The target, a thioredoxin family protein from Fulvivirga: MKTLKNFSLVFILGLWAHIGCAQDQEEVKWHTNFNEALTEAKAEHKPILISFAGSDWCKPCIKLSKEVFDDSKFKDYAKENLVLMLADFPRLRKNQPDKDQIKANEALAAKYNKAGSFPLVVLIDSDEHVITQTGYQAGGSDNFISFLEKATEK

The starting binder, a nanobody: QVQLQESGGGLVQPGGSLTLSCAASGYTDDILTMGWFRQAPGKENEGVAAINLILGRTTYADSVKGRFTISRDNAKDTVYLRMNSLKPEDTAIYYCASARFPGIDFDEFDYWGQGTQVTVSS

A model of the two together, with the target as the first chain:
């Protein structure tokens, strides 16, 4: 006689696999090519969020990423409402992008980050007009999303 | 520790040119701005030029604007000061300096090199 004990073990293994799916949220796309970001923004009728960051030296930039950009609430909001553009300015020799990427990021900063502030987040429309900008904000993704929603009220 | 090594100083005639180099070594990862200062005999130290290593933005003292050009190469942790149309009043010890903030004002520089002499005379 085969007993129901084998069926119970399969159940436990099934629950274990479900626990392993806690990390199934897909990453959002951060563009590094502005023309590609702009093409997507026009096609989807979305604003572009440009993040000016120093990924290997700027502590408030890293904090902004941890508290907002990596948070699932912000990722869900961004998928529906934004095209994301990263302009990173690393310091370390090993983290330097190719020189065309450096020039492209410097050109974006010359246009949208004239003061040279880090972090700086600039929200532009698909016609490249500035809607708003901000530095680091406390209060996590809820506060940051509220700021963006207020800035995009029509 | 950060170490800054200047080179390229020397004697030059009025109207001549020199290029100074400053190589940074040691713990350079958090250097965000580099600059050149100078001290002429009997005068206070003054800022000459500064460059933000992140954005490549520059500032110059009025006395050198249009004649001097600062540039950087982050792949080599080096900045350069190209000095054209040199005048006797440019005679000074030139110091390289570095800062851990991205500003290009001549304030709050942390580390200094030993200096290199530039002499402009006939």
């Amino acid at each position: 006689m085969k007993t129901l004990k084998n069926f119970s073990l399969v159940f436990i293994l099934g629950l274990w696999a479900h626990i392993g799916c806690a990390q199934d949220q897909e990453e959002v796309k951060w563009h590094t090519n502005f023309n590609e970001a702009l093409t997507e923004a026009k096609a989807e009728h979305k604003p572009i969020l440009i993040s000016f960051a120093g990924s290997d030296w700027c502590k408030p930039c890293i904090k902004l990423s941890k508290e907002v950009f990596d948070d699932s609430k912000f990722k869900d909001y961004a998928k529906e409402n934004l095209v994301l553009m990263l302009a990173d300015f690393p310091r370390l020799r090993k983290n330097q992008p190719d020189k065309d990427q450096i020039k492209a990021n410097e050109a974006l900063a010359a246009k949208y980050n004239k003061a040279g502030s880090f972090p700086l987040v600039v929200l532009i429309d698909s016609d490249e007009h500035v809607i708003t900008q901000t530095g680091y904000q406390a209060g996590g993704s809820d506060n940051f999303i509220s700021f963006l929603e207020k800035a995009t009220e029509k | 520790q950060v170490q800054l090594q200047e080179s390229g100083g020397g004697l030059v005639q009025p109207g001549g040119s020199l290029t100074l180099s400053c190589a940074a070594s040691g713990y350079t990862d958090d250097i965000l701005t580099m600059g050149w200062f100078r001290q002429a005999p009997g005068k206070e130290n003054e800022g000459v030029a500064a460059i933000n290593l992140i954005l490549g933005r520059t500032t110059y003292a009025d006395s050198v604007k249009g004649r001097f050009t600062i540039s950087r190469d982050n792949a080599k942790d080096t900045v350069y000061l190209r000095m054209n149309s040199l005048k006797p009043e440019d005679t000074a010890i030139y110091y390289c300096a570095s800062a851990r903030f991205p500003g290009i004002d001549f304030d709050e520089f942390d580390y200094w090199g030993q200096g290199t002499q530039v002499t402009v005379s006939s």

The site lay mostly on target loops, where Trp57, Phe89 and Phe118 offered an aromatic surface near Arg91. The binder's CDR2 loop covered this surface, CDR1 lay against target Arg91 and Leu92, and framework residues Arg72 and Asp77 made salt bridges at the edges. Numbering is sequential along each chain and follows no antibody scheme. All structures and changes in binding described here were computed, not measured.

## Mutant 1: Thr28 to Gly

If Thr28 was changed to Gly, the binder was predicted to bind worse. This CDR1 residue had hydrogen-bonded through its backbone to target Arg91, and the mutant could not be placed reliably. Glycine can make the same bond, so the cost may have come from a floppier loop.

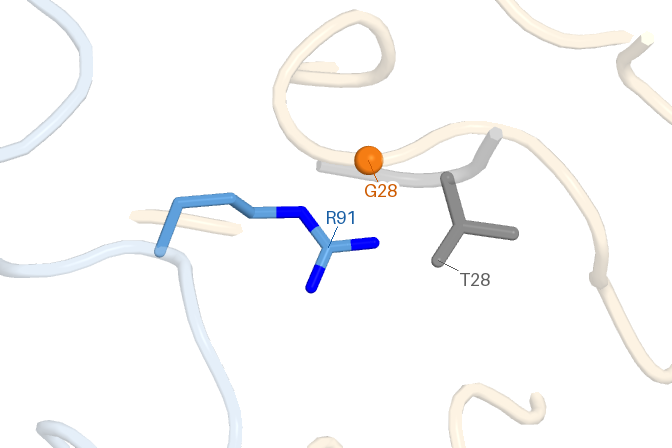
Thr28 to Gly, laid onto the earlier pose near target Arg91, with the old side chain gray, the new one orange and the target's residues blue. Only one of the repeated predictions is pictured each time, with dashes for its possible hydrogen bonds; a bond that most other predictions lack is treated as absent in the text.

## Mutant 2: Pro102 to Leu

The Pro102 to Leu mutant showed improved predicted binding. Proline, in CDR3, had made no consistent contact, whereas leucine packed against target Trp57. Its longer nonpolar side chain probably helped by covering the indole ring. This mutant became the working design.

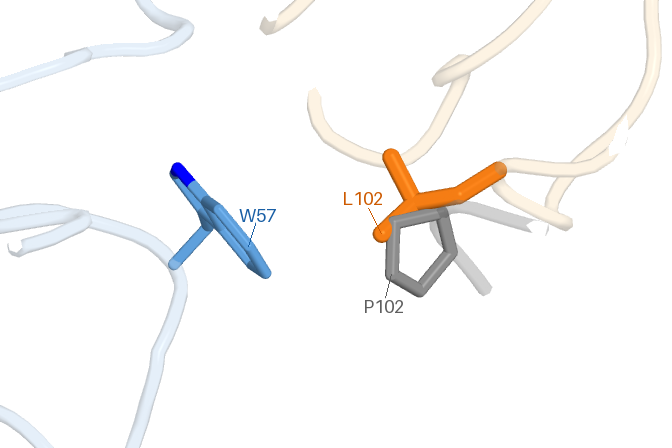
Pro102 to Leu, with target Trp57.

## Mutant 3: Leu55 to Arg

With Leu55 changed to Arg, modelled binding appeared greatly diminished. This CDR2 leucine had rested against target Phe89, Gly116 and Phe118, and no dependable pose emerged with arginine. Burying a long, charged side chain among nonpolar groups was probably costly.

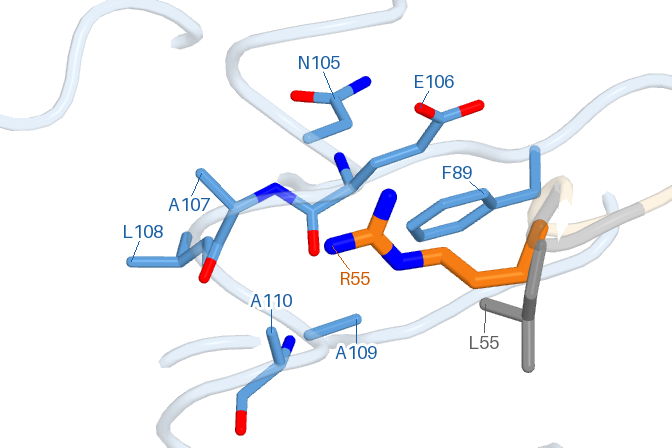
Leu55 to Arg, laid onto the earlier pose near target Phe89 and Asn105 through Ala110.

## Mutant 4: Leu55 to Val

Introduced into the binder, Leu55 to Val severely compromised predicted affinity. The pose became uncertain even though valine is also nonpolar. Being shorter and branched next to the backbone, it may have failed to reach the target phenylalanines as leucine had.

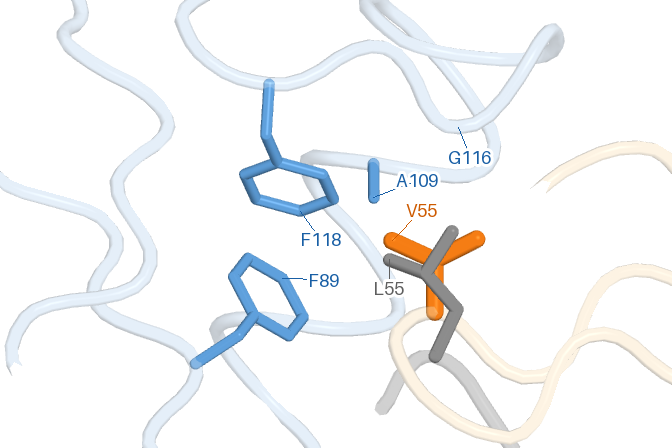
Leu55 to Val, with target Phe89, Ala109, Gly116 and Phe118.

## Mutant 5: Arg57 to Leu

The Arg57 to Leu mutant was predicted to bind about as well as the working design. In CDR2, arginine had hydrogen-bonded to the target backbone at Ala109, Asn113 and Lys114, while leucine only grazed Lys114, Ala115 and Gly116. Binder Leu102 gained packing on target Phe118, but binder Asn74 and Asp77 lost theirs on target Gln96 and Arg93. The gain may have offset the losses. Arg57 stayed.

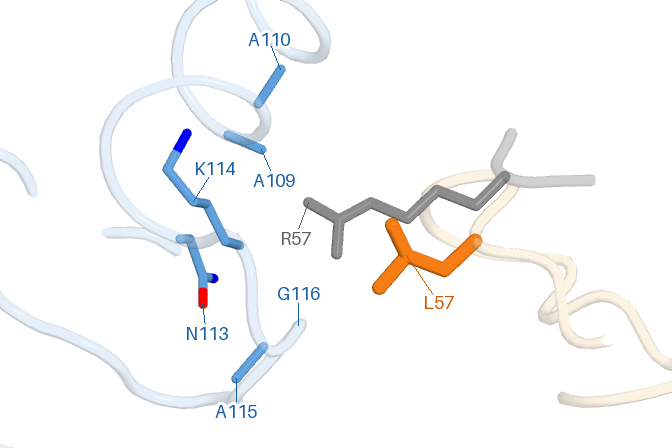
Arg57 to Leu, with target Ala109, Ala110 and Asn113 through Gly116.

## Mutant 6: Ile54 to Gln

If Ile54 was changed to Gln, the binder was expected to bind far worse. From CDR2, isoleucine had nestled among target Trp57, Phe89, Arg91 and Phe118, and the mutant's placement was unreliable. A polar amide there would probably give up water without finding enough hydrogen-bond partners in return.

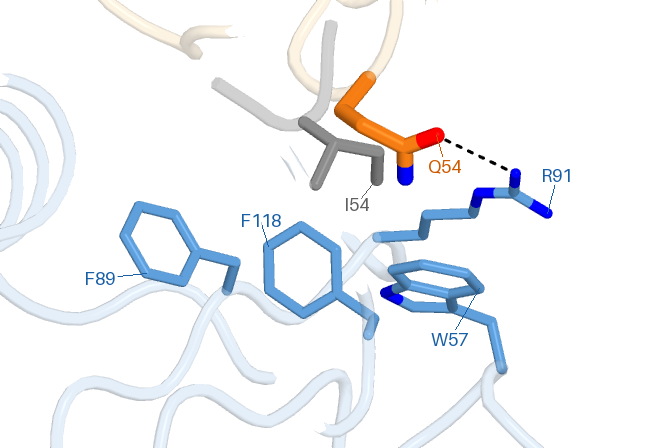
Ile54 to Gln, with target Trp57, Phe89, Arg91 and Phe118.

## Mutant 7: Ile31 to Asn

The Ile31 to Asn mutant showed better predicted binding. Isoleucine, in CDR1, had held target Arg91 through a backbone hydrogen bond. Asparagine kept that bond and added side-chain hydrogen bonding and packing with the same arginine, while binder Ala75 came to rest on target Gln96. The amide seemed a better partner for this charged residue than a hydrocarbon. Asn31 joined Leu102 in the working design.

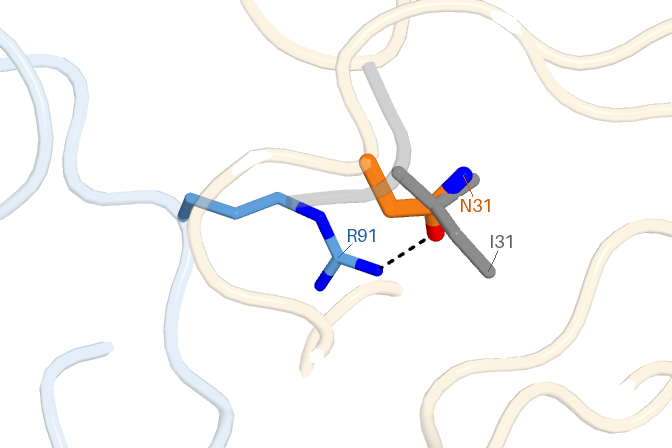
Ile31 to Asn, with target Arg91.

## Mutant 8: Leu53 to Tyr

With Leu53 changed to Tyr, computed binding appeared sharply reduced. This CDR2 leucine had packed against target Arg91, and the mutant had no trustworthy pose. Tyrosine can stack on arginine, but here its bulk may have crowded the site or disturbed the loop.

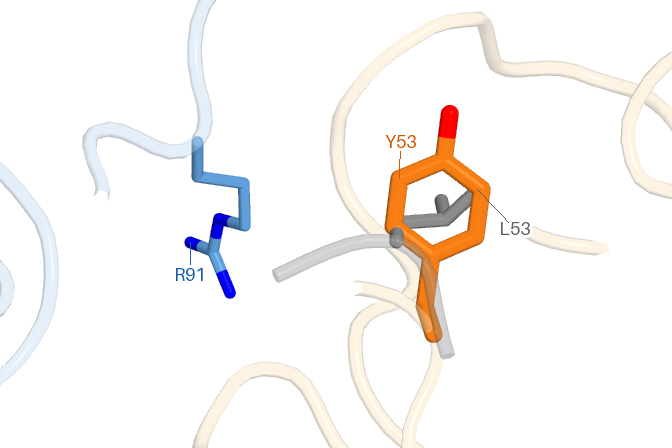
Leu53 to Tyr, with target Arg91.

## Mutant 9: Leu55 to Met

Introduced into the binder, Leu55 to Met roughly conserved predicted affinity. Methionine kept leucine's packing on target Phe89, Gly116 and Phe118 and also reached Asn113. Flexible, nonpolar and similar in volume, it probably filled the same space. The extra contact brought no clear benefit, and Leu55 was retained.

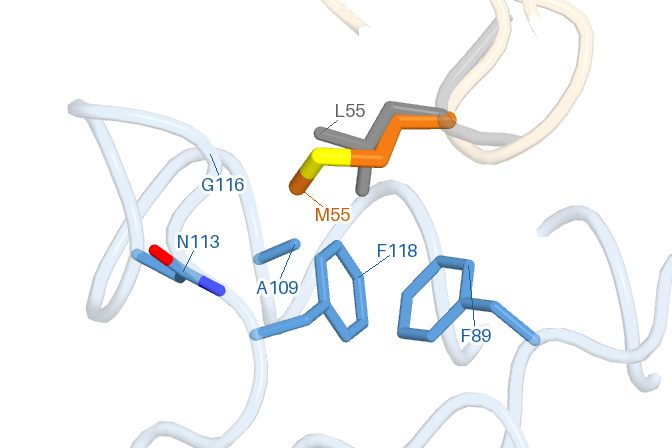
Leu55 to Met, with target Phe89, Ala109, Asn113, Gly116 and Phe118.

## Mutant 10: Leu55 to Tyr

The Leu55 to Tyr mutant was predicted to bind far less tightly than the working design. Leucine's fit against target Phe89, Gly116 and Phe118 gave way to an uncertain pose. A rigid ring tipped with a hydroxyl was probably too large for a space that had accepted methionine.

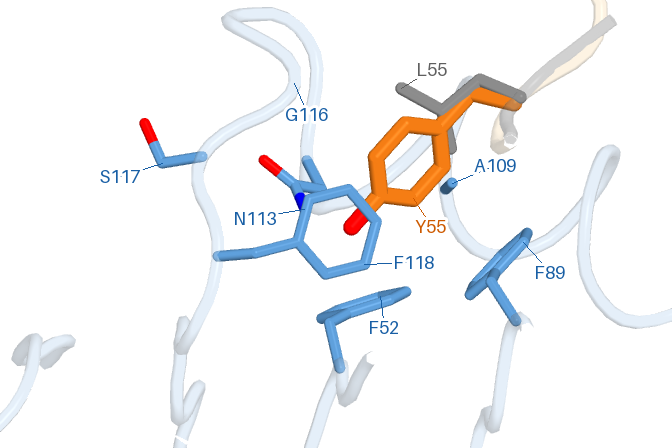
Leu55 to Tyr, laid onto the earlier pose near target Phe52, Phe89, Ala109, Asn113 and Gly116 through Phe118.

## Mutant 11: Asp29 to Lys

If Asp29 was changed to Lys, the binder was predicted to bind better. By this stage the CDR1 aspartate only brushed target Asp56, Trp57, Arg91 and Leu92. Lysine packed on Leu92, although binder Ala75 lost its contact with target Gln96. Lysine's long hydrocarbon stem plausibly suited the leucine, and removing a negative charge near target Asp56 may have helped, though no salt bridge appeared. Lys29 was carried forward with Asn31 and Leu102.

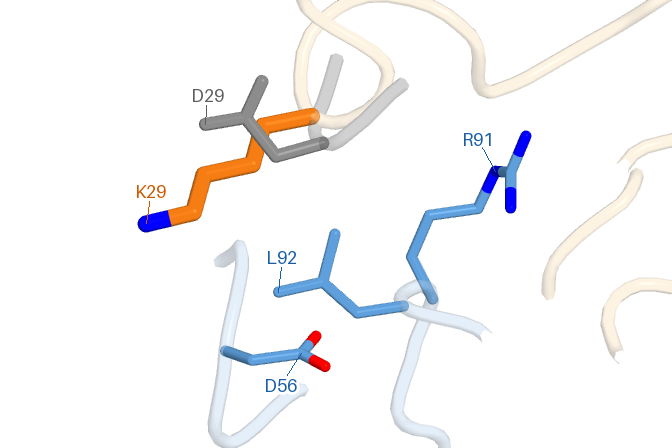
Asp29 to Lys, with target Asp56, Arg91 and Leu92.

## Mutant 12: Leu55 to Gly

The Leu55 to Gly mutant showed greatly reduced predicted binding. No reliable pose was found, and glycine had no side chain to offer target Phe89, Gly116 and Phe118. It presumably left a cavity and may also have loosened CDR2.

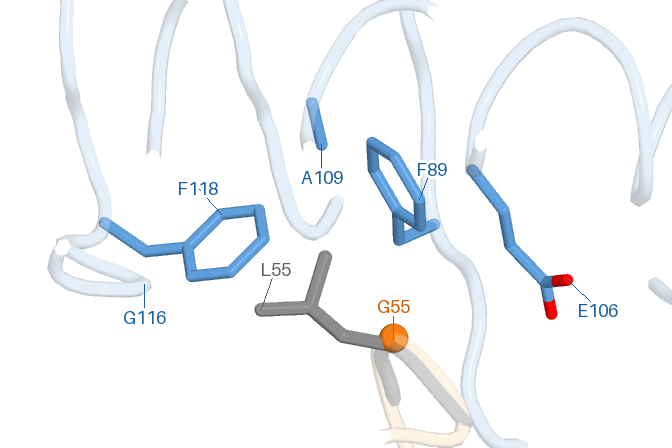
Leu55 to Gly, laid onto the earlier pose near target Phe89, Glu106, Ala109, Gly116 and Phe118.

## Mutant 13: Leu53 to Tyr

With Leu53 changed to Tyr, now alongside Lys29, modelled binding again appeared greatly diminished. Leucine had only skimmed target Arg91 in this working design, yet the mutant's pose was still uncertain. Losing so light a contact hardly explained the result, which pointed instead to trouble accommodating the ring.

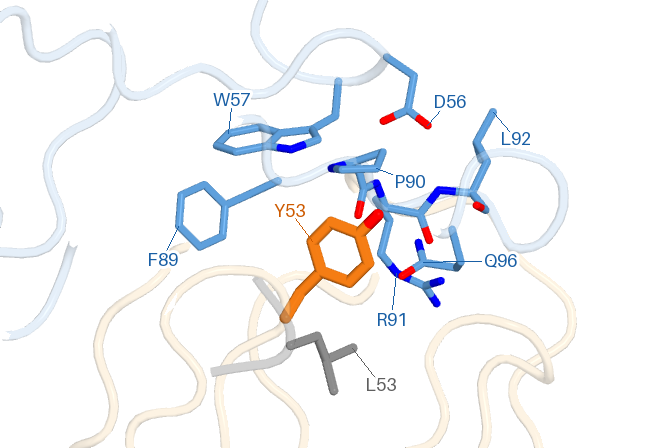
Leu53 to Tyr, laid onto the earlier pose near target Asp56, Trp57, Phe89 through Leu92, and Gln96.

## Mutant 14: Leu55 to Phe

Introduced into the binder, Leu55 to Phe badly compromised predicted affinity. The packing on target Phe89, Gly116 and Phe118 was not reproduced in any convincing pose. Since phenylalanine lacks tyrosine's hydroxyl, the ring itself seemed a poor fit, even among aromatic neighbors.

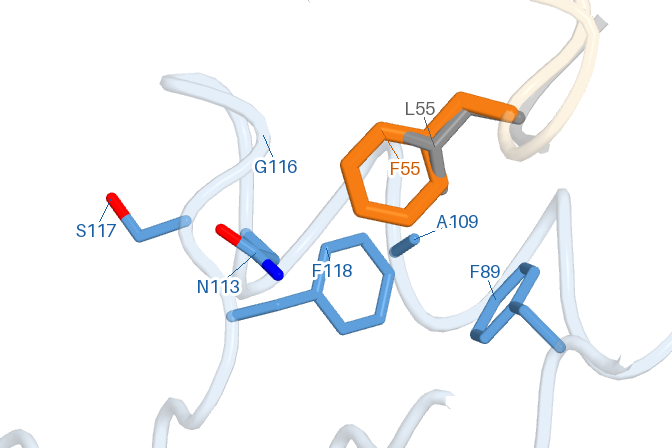
Leu55 to Phe, with target Phe89, Ala109, Asn113 and Gly116 through Phe118.

## Mutant 15: Arg57 to Ile

The Arg57 to Ile mutant was expected to bind far less tightly than the working design. Arginine's hydrogen bonds to the target backbone were replaced by glancing contact with Lys114, Ala115 and Gly116. Binder Asp77 gained a salt bridge with target Arg93, while binder Asn31 lost a hydrogen bond to target Arg91.

Leucine had given up the same backbone bonds without a clear penalty, so their loss alone was not a sufficient explanation. Isoleucine's branching or the change at Asn31 may have mattered, but the two mutants came from different working designs and the cause remained unclear.

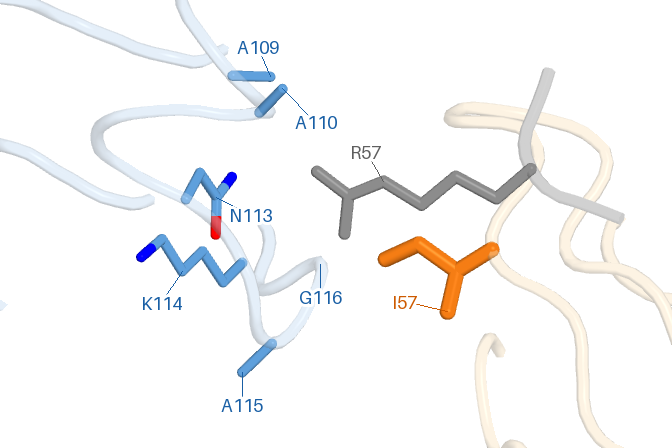
Arg57 to Ile, with target Ala109, Ala110 and Asn113 through Gly116.

## Mutant 16: Leu32 to Gly

If Leu32 was changed to Gly, the binder was predicted to bind far worse. This CDR1 leucine, initially against target Arg91, now packed on target Trp57, and the mutant could not be positioned with confidence. Glycine probably uncovered part of the ring and left the loop less ordered.

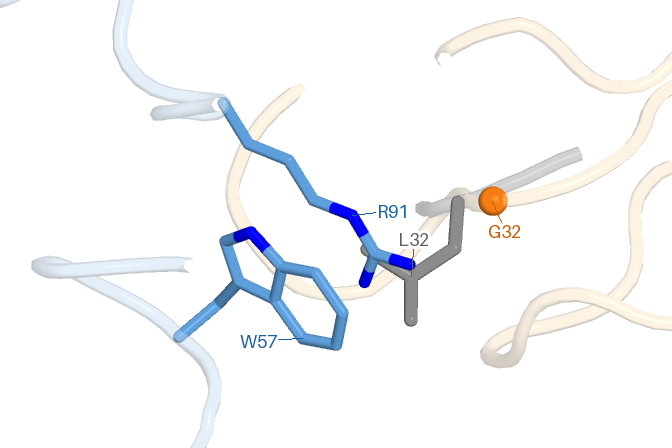
Leu32 to Gly, with target Trp57 and Arg91.

## The final design

The best design overall combined Pro102 to Leu, Ile31 to Asn and Asp29 to Lys. It was predicted to bind far better than the starting nanobody, with moderate confidence in the modelled interface.

Its sequence: QVQLQESGGGLVQPGGSLTLSCAASGYTKDNLTMGWFRQAPGKENEGVAAINLILGRTTYADSVKGRFTISRDNAKDTVYLRMNSLKPEDTAIYYCASARFLGIDFDEFDYWGQGTQVTVSS

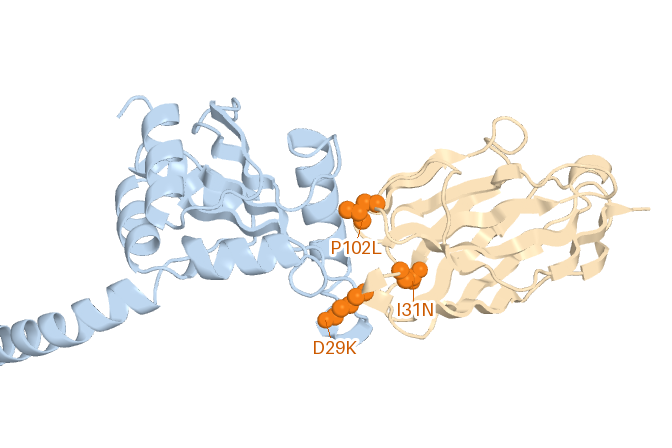
The whole final complex, with the target pale blue, the binder pale orange and the side chains that differ from the start as orange spheres.

## What this target wants

The predictions favored aliphatic side chains against the target's Trp57, Phe89 and Phe118, supplied by binder Leu32, Ile54, Leu55 and Leu102. Position 55 was demanding: leucine or methionine suited it, while smaller, aromatic and charged replacements all fared far worse.

Around that core, they favored Asn31 to hydrogen-bond with target Arg91 and Lys29 to lie against target Leu92. Binder Arg57 bonded to the target backbone, though leucine was tolerated there in an earlier design. Framework Arg72 and Asp77 paired with target Glu106 and Arg91 in the final model, but neither was edited, so their importance was untested.

Besides poor fits at binder position 55, the predictions argued against glycine at 28 or 32, tyrosine at 53, glutamine at 54 and isoleucine at 57.